# A minibinder for a replication factor C C-terminal domain protein

The target was a replication factor C C-terminal domain-containing protein from Mesangiospermae.

Target sequence: MSNRVLYICKEEGIHLDAEGLSTLSTISQGDLRRAITYLQSAARLFGSSISSKDLISVSGIVPAEVVEALLKACKSGNFDLANKEVNNFIAEGYPVSQMLTQLFEAIVEEKDISDEQKARISKKLGEADKCLVDGADEYLQLLAVVSNTIQALCNMPEGFA

Starting minibinder: SKKLIRKLFKKEKRIIRKLQRKSQREIRKIRRKYPGKANRKIRKRAIRKVRRYYFSKAKHVYQYYFDLLMPLIEEVKAAEQ

The predicted pose of the binder on its target:
Amino acid sequence: MSNRVLYICKEEGIHLDAEGLSTLSTISQGDLRRAITYLQSAARLFGSSISSKDLISVSGIVPAEVVEALLKACKSGNFDLANKEVNNFIAEGYPVSQMLTQLFEAIVEEKDISDEQKARISKKLGEADKCLVDGADEYLQLLAVVSNTIQALCNMPEGFA
Amino acid sequence: SKKLIRKLFKKEKRIIRKLQRKSQREIRKIRRKYPGKANRKIRKRAIRKVRRYYFSKAKHVYQYYFDLLMPLIEEVKAAEQ
Repeated sequence: MSNRVLYICKEEGIHLDAEGLSTLSTISQGDLRRAITYLQSAARLFGSSISSKDLISVSGIVPAEVVEALLKACKSGNFDLANKEVNNFIAEGYPVSQMLTQLFEAIVEEKDISDEQKARISKKLGEADKCLVDGADEYLQLLAVVSNTIQALCNMPEGFA
Repeated sequence: SKKLIRKLFKKEKRIIRKLQRKSQREIRKIRRKYPGKANRKIRKRAIRKVRRYYFSKAKHVYQYYFDLLMPLIEEVKAAEQ
């Protein structure tokens, strides 16, 4: 992977530092075609000197602090705070499907969330993802996930829903 | 009571599903009205307006039912202690 990427960078006149190469490997998941696509997109947008930040930008990855802020708001049980974090996310233009993926990853790793709460949240995340594939309004699906997450973390009864 | 809590959750779900259907329907209309690359900016602007409109409505619905449900749920939990 790395040698082929460096060869292509030389042939295309692209300058990629060691941090950038590491990031590219991570986001491409070892798929050379995907790595080349990210390089070409970043070069088109940011010029021939490509940073780790430029590669993350074209990947559509949501910054960890944005995901963590939303999760922290949900843990607080304060729906108004969670709504503000959703508005901030929407204003930045990140894909909702990517936020759902990263929120799922964050929930799985949480130590202070019970397995029952994780299952409840994960079920809703799966349902929302399916709805997005079916063409649902993505902002409404994110709100539905946020509402469900707060309810689960507040241990609101589910058996009535 | 538990029955009231259940009714409120069902009402919230019904309202939210209706908003989702309306939003999706309006977005489909916009895509049919403004097809192709030449209409991309007009289409994107129109869709954004629909999404923000329904987001605002849904946000108020979720907030209303959360504020209504939380005291009722806490009351039921306290009575079960």

All structures and binding effects described here were computed, not observed.

## The second helix and the target's D134–Y139 stretch

The first step changed binder R to E at position 51 and F to R at position 55, and was predicted to bind far worse than the starting baseline. R51 had formed a salt bridge with target E138, while F55 had rested against target V86, N87, I90, Y139 and L143. The variant could not be placed reliably. Arginine probably suited that largely nonpolar patch poorly, but the step did not separate the substitutions.

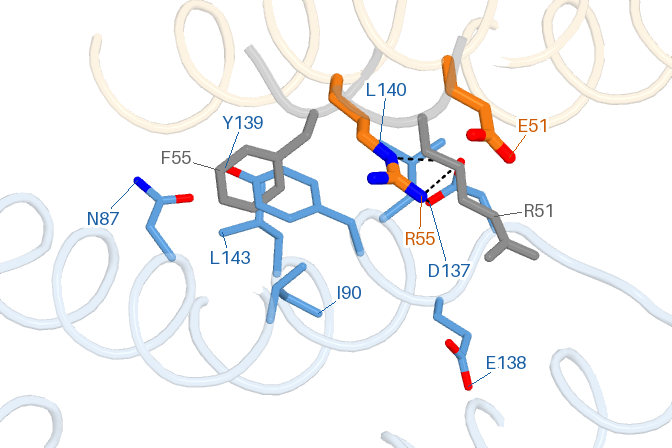
F55R and R51E near target I90, E138, Y139 and L143, with old side chains gray, new ones orange and target residues blue. The close-ups each come from a single predicted structure, whose polar contacts are dashed; the text goes by what most predictions agree on, which may be fewer bonds.

Y to I at position 62, with M to L at position 70, greatly weakened predicted binding. Binder Y62 had covered target F79, L143, A144 and S147, and binder M70 had touched target M156. No dependable complex emerged. Both replacements were hydrophobic, so shape or reach may have mattered at either site.

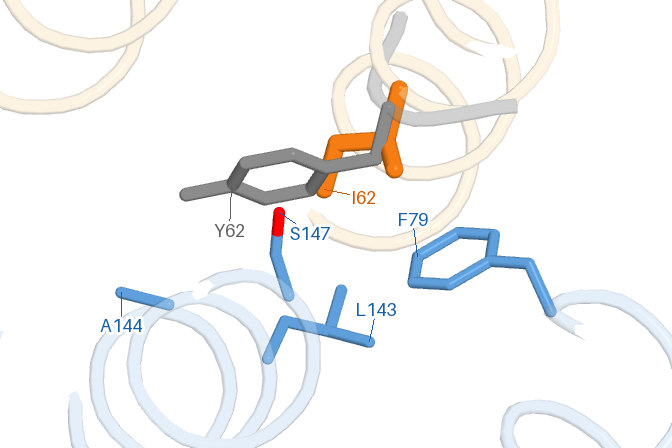
Y62I, laid onto the earlier design's pose, with target F79, L143, A144 and S147.

Combining Q to M at position 24 with R to W at position 51 was predicted to bind much worse. Binder Q24 had hydrogen-bonded to the backbone of target D134, which methionine could not do in the same way, and tryptophan put a bulky ring where R51 had met target D137, E138 and Y139. Either might explain why the binding mode became uncertain.

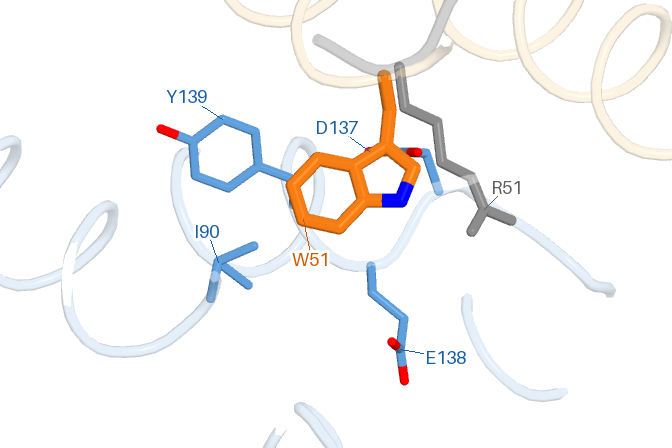
R51W beside target D137, E138 and Y139.

On its own, F to M at position 55 was predicted to weaken binding. Methionine still reached target V86, I90 and Y139 but no longer N87 or L143, and binder Q24 lost its hold on target D134 and G135. Whether these losses caused the decline was unclear.

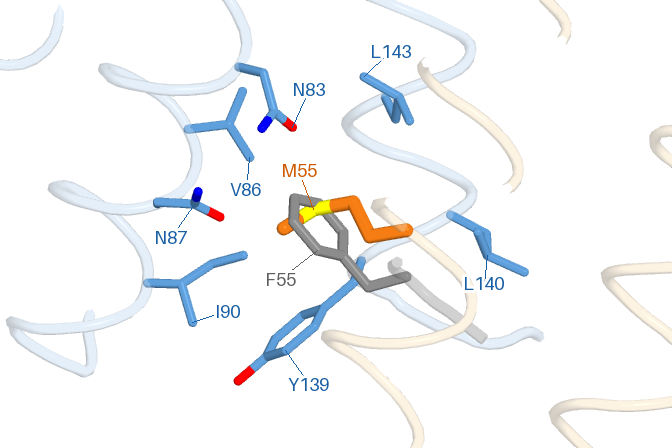
F55M among target V86, N87, I90, Y139 and L143.

## The flanks of the interface

Q to G at position 24 and K to E at position 77 together gave far weaker predicted binding. Binder Q24 and K77 had hydrogen-bonded to the target backbone at D134 and C154, respectively, and the variant found no convincing placement. Glycine removed a side chain and tends to loosen helices, while glutamate reversed a charge. Either could have been responsible.

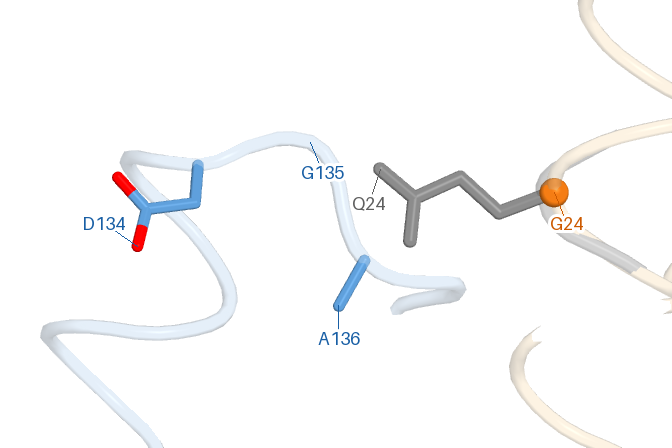
Q24G, laid onto the earlier design's pose, with target D134, G135 and A136.

The next step paired Q to M at position 24 with F to L at position 66, and was predicted to bind far worse. Binder F66 had nestled against target F79, I150 and M156, a hydrophobic group that leucine might fill less well. The complex was too uncertain to show new contacts, and the simultaneous loss of the Q24 amide left the cause open.

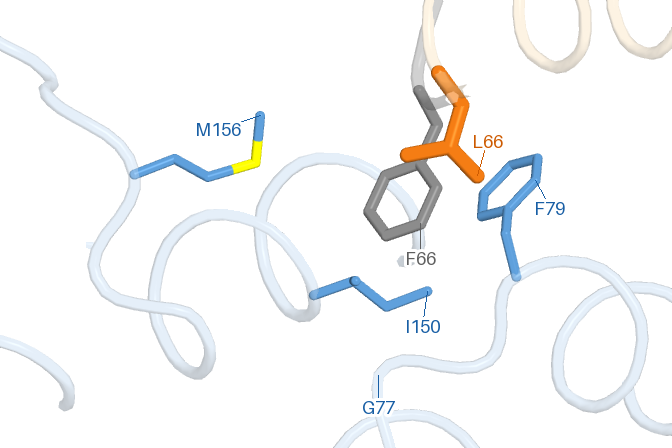
F66L, laid onto the earlier design's pose, with target F79, I150 and M156.

I to N at position 27 was predicted to weaken binding sharply. Binder I27 had only grazed target D137, and asparagine made no lasting contact. So small a difference did not explain the result. Asparagine, a poor helix former, may have unsettled the binder's own structure.

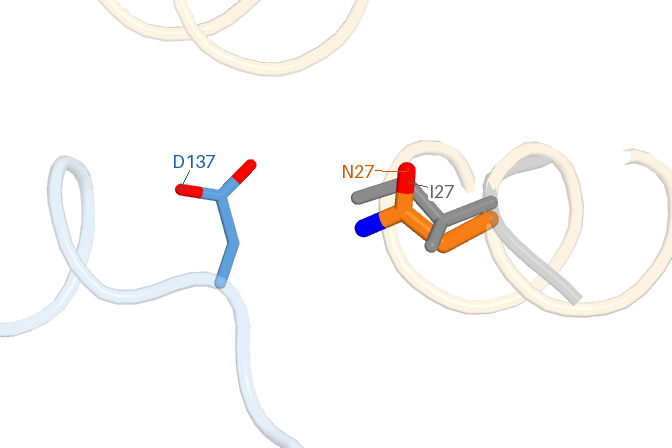
I27N near target D137.

Changing K to W at position 13 along with K to Q at position 77 was predicted to make binding much worse. Binder K13 had made no consistent contact, whereas K77 had bonded to the backbone of target C154. Added bulk at one site or lost charge at the other may have mattered, but no reliable model was available to decide.

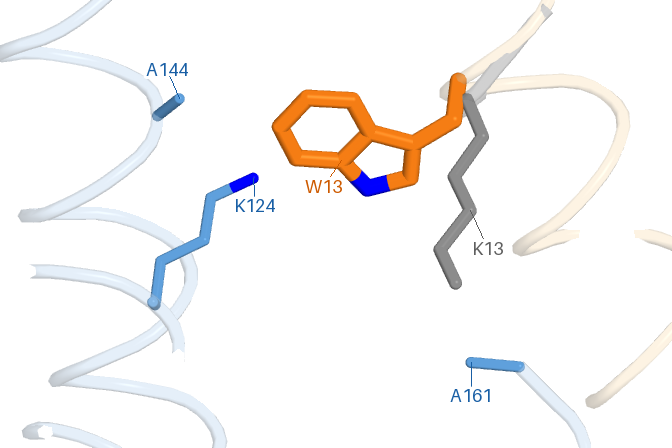
K13W, laid onto the earlier design's pose, with target K124, A144 and A161.

With A to I at position 58 and I to W at position 73, the design was predicted to bind far worse. Isoleucine pressed against target L140, which alanine had only brushed. Tryptophan kept the contacts with target M156 and P157, added N155 and hydrogen-bonded to the C154 backbone. However, binder Q20 left target L140 and binder S23 left target D137, suggesting that the added bulk displaced the first helix. The starting design remained the baseline.

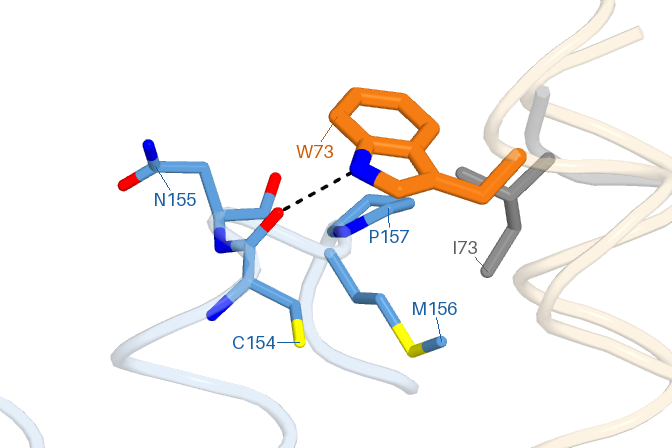
I73W with target C154, N155, M156 and P157.

## Binder positions 51 and 55

R to E at position 51, now alone, was predicted to strengthen binding and was carried forward as the new baseline. Glutamate gave up the salt bridge and sat near the like charges of target D137 and E138, yet it touched D137 and Y139 and hydrogen-bonded to the E138 backbone. Binder R31 also reached target G135. Charge pairing could not explain the gain, but a shorter polar side chain may have fitted better. The result also pointed to R55 as the likely problem in the first step.

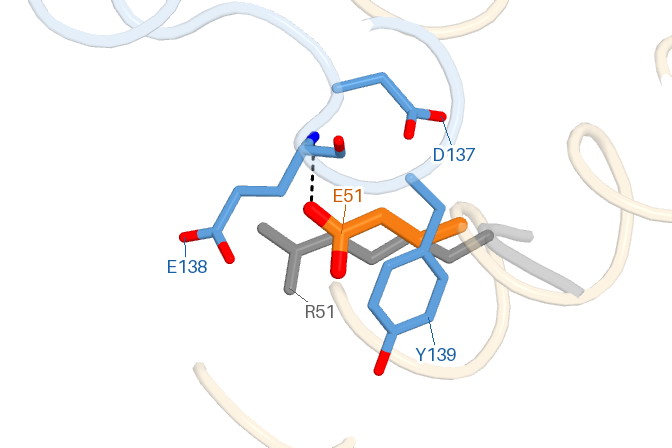
R51E beside target D137, E138 and Y139.

F to N at position 55 was predicted to weaken binding greatly. Asparagine hydrogen-bonded to target N83 and N87 and still touched Y139, but abandoned V86, I90 and L143. Binder R31 and K77 also lost their bonds to the target backbone. A polar amide may have been costly to bury beside this nonpolar patch, even with bonding partners available.

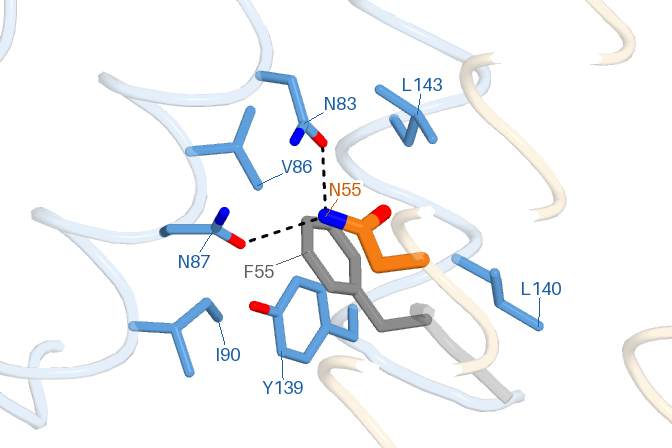
F55N among target N83, V86, N87, I90, Y139 and L143.

F to A at position 55 left predicted binding essentially unchanged and was not kept. Alanine touched only target Y139, but binder K59 gained hydrogen bonds to target N87 and Y139, perhaps compensating for the missing ring. Bulk therefore seemed dispensable here, and contact area could not explain why methionine had fared poorly on the earlier baseline.

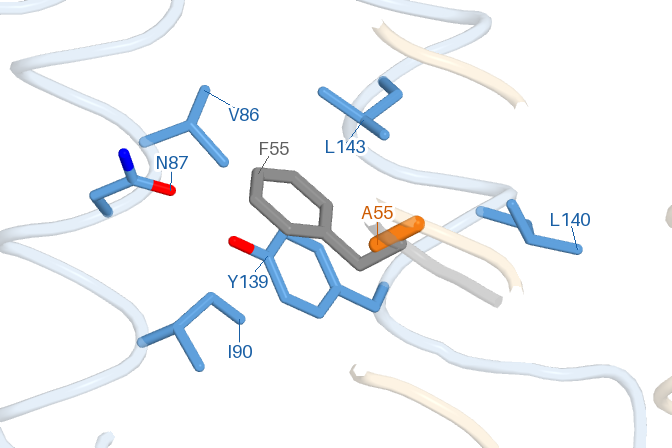
F55A among target V86, N87, I90, Y139 and L143.

## The target's C-terminal tail and L140

Binding was predicted to be far worse after K to Y at position 77. In the baseline, this lysine had hydrogen-bonded to the backbone of target C154 and N155, while the tyrosine variant had no well-defined placement. A flexible, positive side chain may have suited the exposed carbonyls at the end of the target's helix, consistent with the earlier glutamate and glutamine variants.

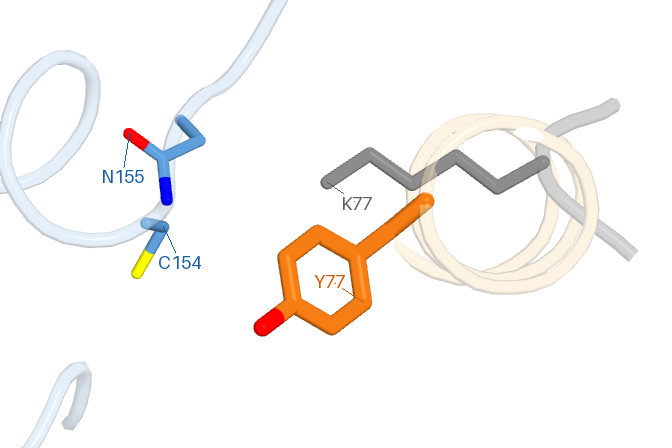
K77Y, laid onto the earlier design's pose, with target C154 and N155.

F to L at position 9, together with L to Y at position 19, was predicted to bind better, and both substitutions entered the baseline. Binder F9 had leaned on target M156, whereas leucine only skimmed Q151, M156, P157 and G159. Position 19 stayed in light contact with target L140. Binder F66 shifted from target I150 toward G77 and N78, and binder Q24 regained target G135. The benefit may have come from a reseating of the helices, and neither substitution could be credited alone.

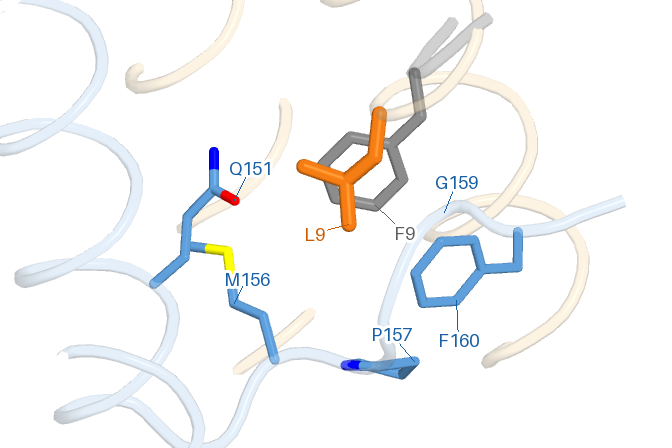
F9L near target Q151, M156, P157, G159 and F160.

Returning L to F at position 9 while changing Q to Y at position 20 was predicted to weaken binding. Phenylalanine engaged target M156 and F160, and tyrosine lay against target L140 as glutamine had. Binder F66 returned to target I150, while binder Q24 lost target D134 and G135. Either larger side chain might have shifted the first helix unfavorably.

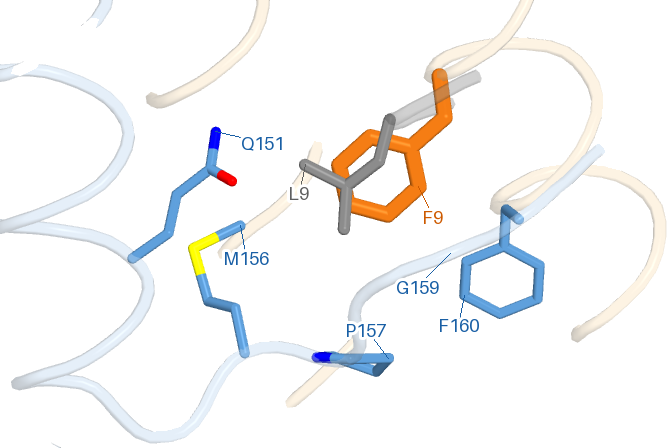
L9F near target M156, P157 and F160.

## Around target G135 and E138

E to Q at position 51 was predicted to bind about as well as the baseline, which kept glutamate. Glutamine preserved the contacts with target D137 and Y139, losing both the charge repulsion and the bond to the E138 backbone. Negative charge thus appeared unnecessary, and the earlier gain may have owed more to replacing arginine with something shorter.

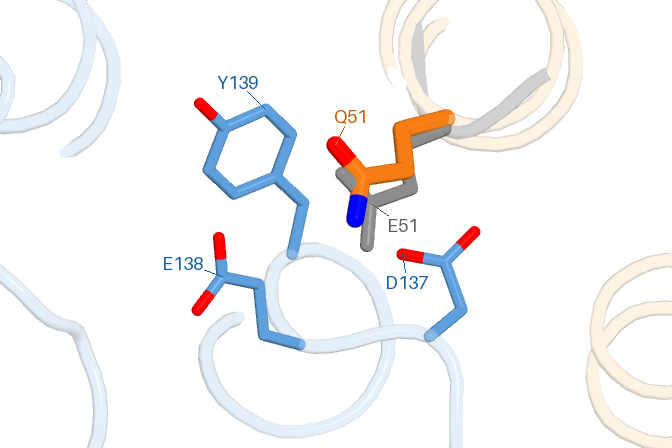
E51Q beside target D137, E138 and Y139.

R to N at position 31 made no appreciable difference to predicted binding and was not adopted. Binder R31 had hydrogen-bonded to the backbone of target G135, whereas asparagine made no persistent contact. That bond apparently contributed little.

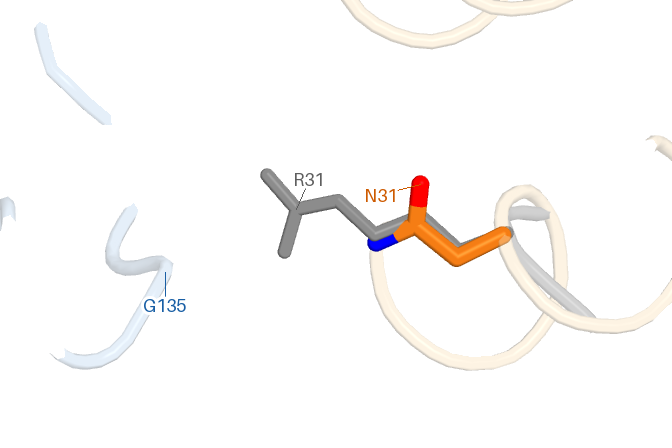
R31N near target G135.

## The complete interface

The best design carried F to L at position 9, L to Y at position 19 and R to E at position 51. It was predicted to bind far better than the starting design, with a confidently modelled interface.

Final minibinder: SKKLIRKLLKKEKRIIRKYQRKSQREIRKIRRKYPGKANRKIRKRAIRKVERYYFSKAKHVYQYYFDLLMPLIEEVKAAEQ

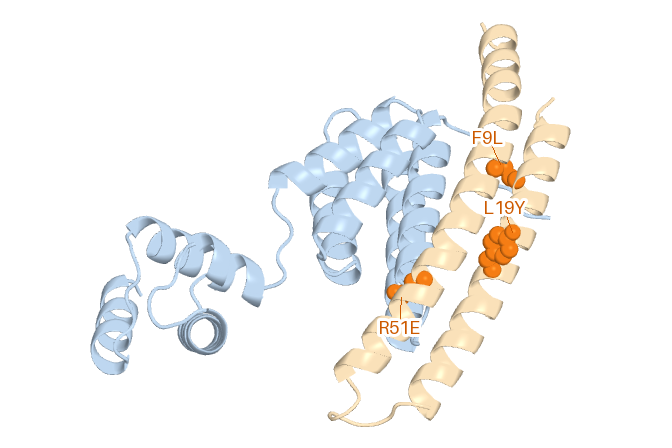
The whole final complex, with the target pale blue, the binder pale orange and side chains that differ from the start as orange spheres.

The predictions favored a largely nonpolar face on the binder's second helix. Y54 met target L140, F55 covered V86, I90, Y139 and L143, and Y62 and F66 gathered around target F79. Position 55 accepted phenylalanine or alanine, while methionine, asparagine and probably arginine were unfavorable. Aromatic rings at 62 and 66 looked worth keeping, although they were replaced only in paired substitutions.

Along the target's acidic D134–E138 stretch, the models favored polar side chains: binder S23 bonded to target D137 and binder Q24 to the D134 backbone. Position 51 suited glutamate or glutamine, even at the cost of arginine's salt bridge. Isoleucine was preferred to asparagine at binder position 27, whereas R31 was replaceable.

Near the target's tail, the predictions favored keeping binder K77, although it made no steady contact in the final model, and supported L9 and Y19 as a pair. They argued against enlarging positions 58 and 73 together, or 9 and 20 together, since both variants loosened the first helix's contacts with the acidic stretch.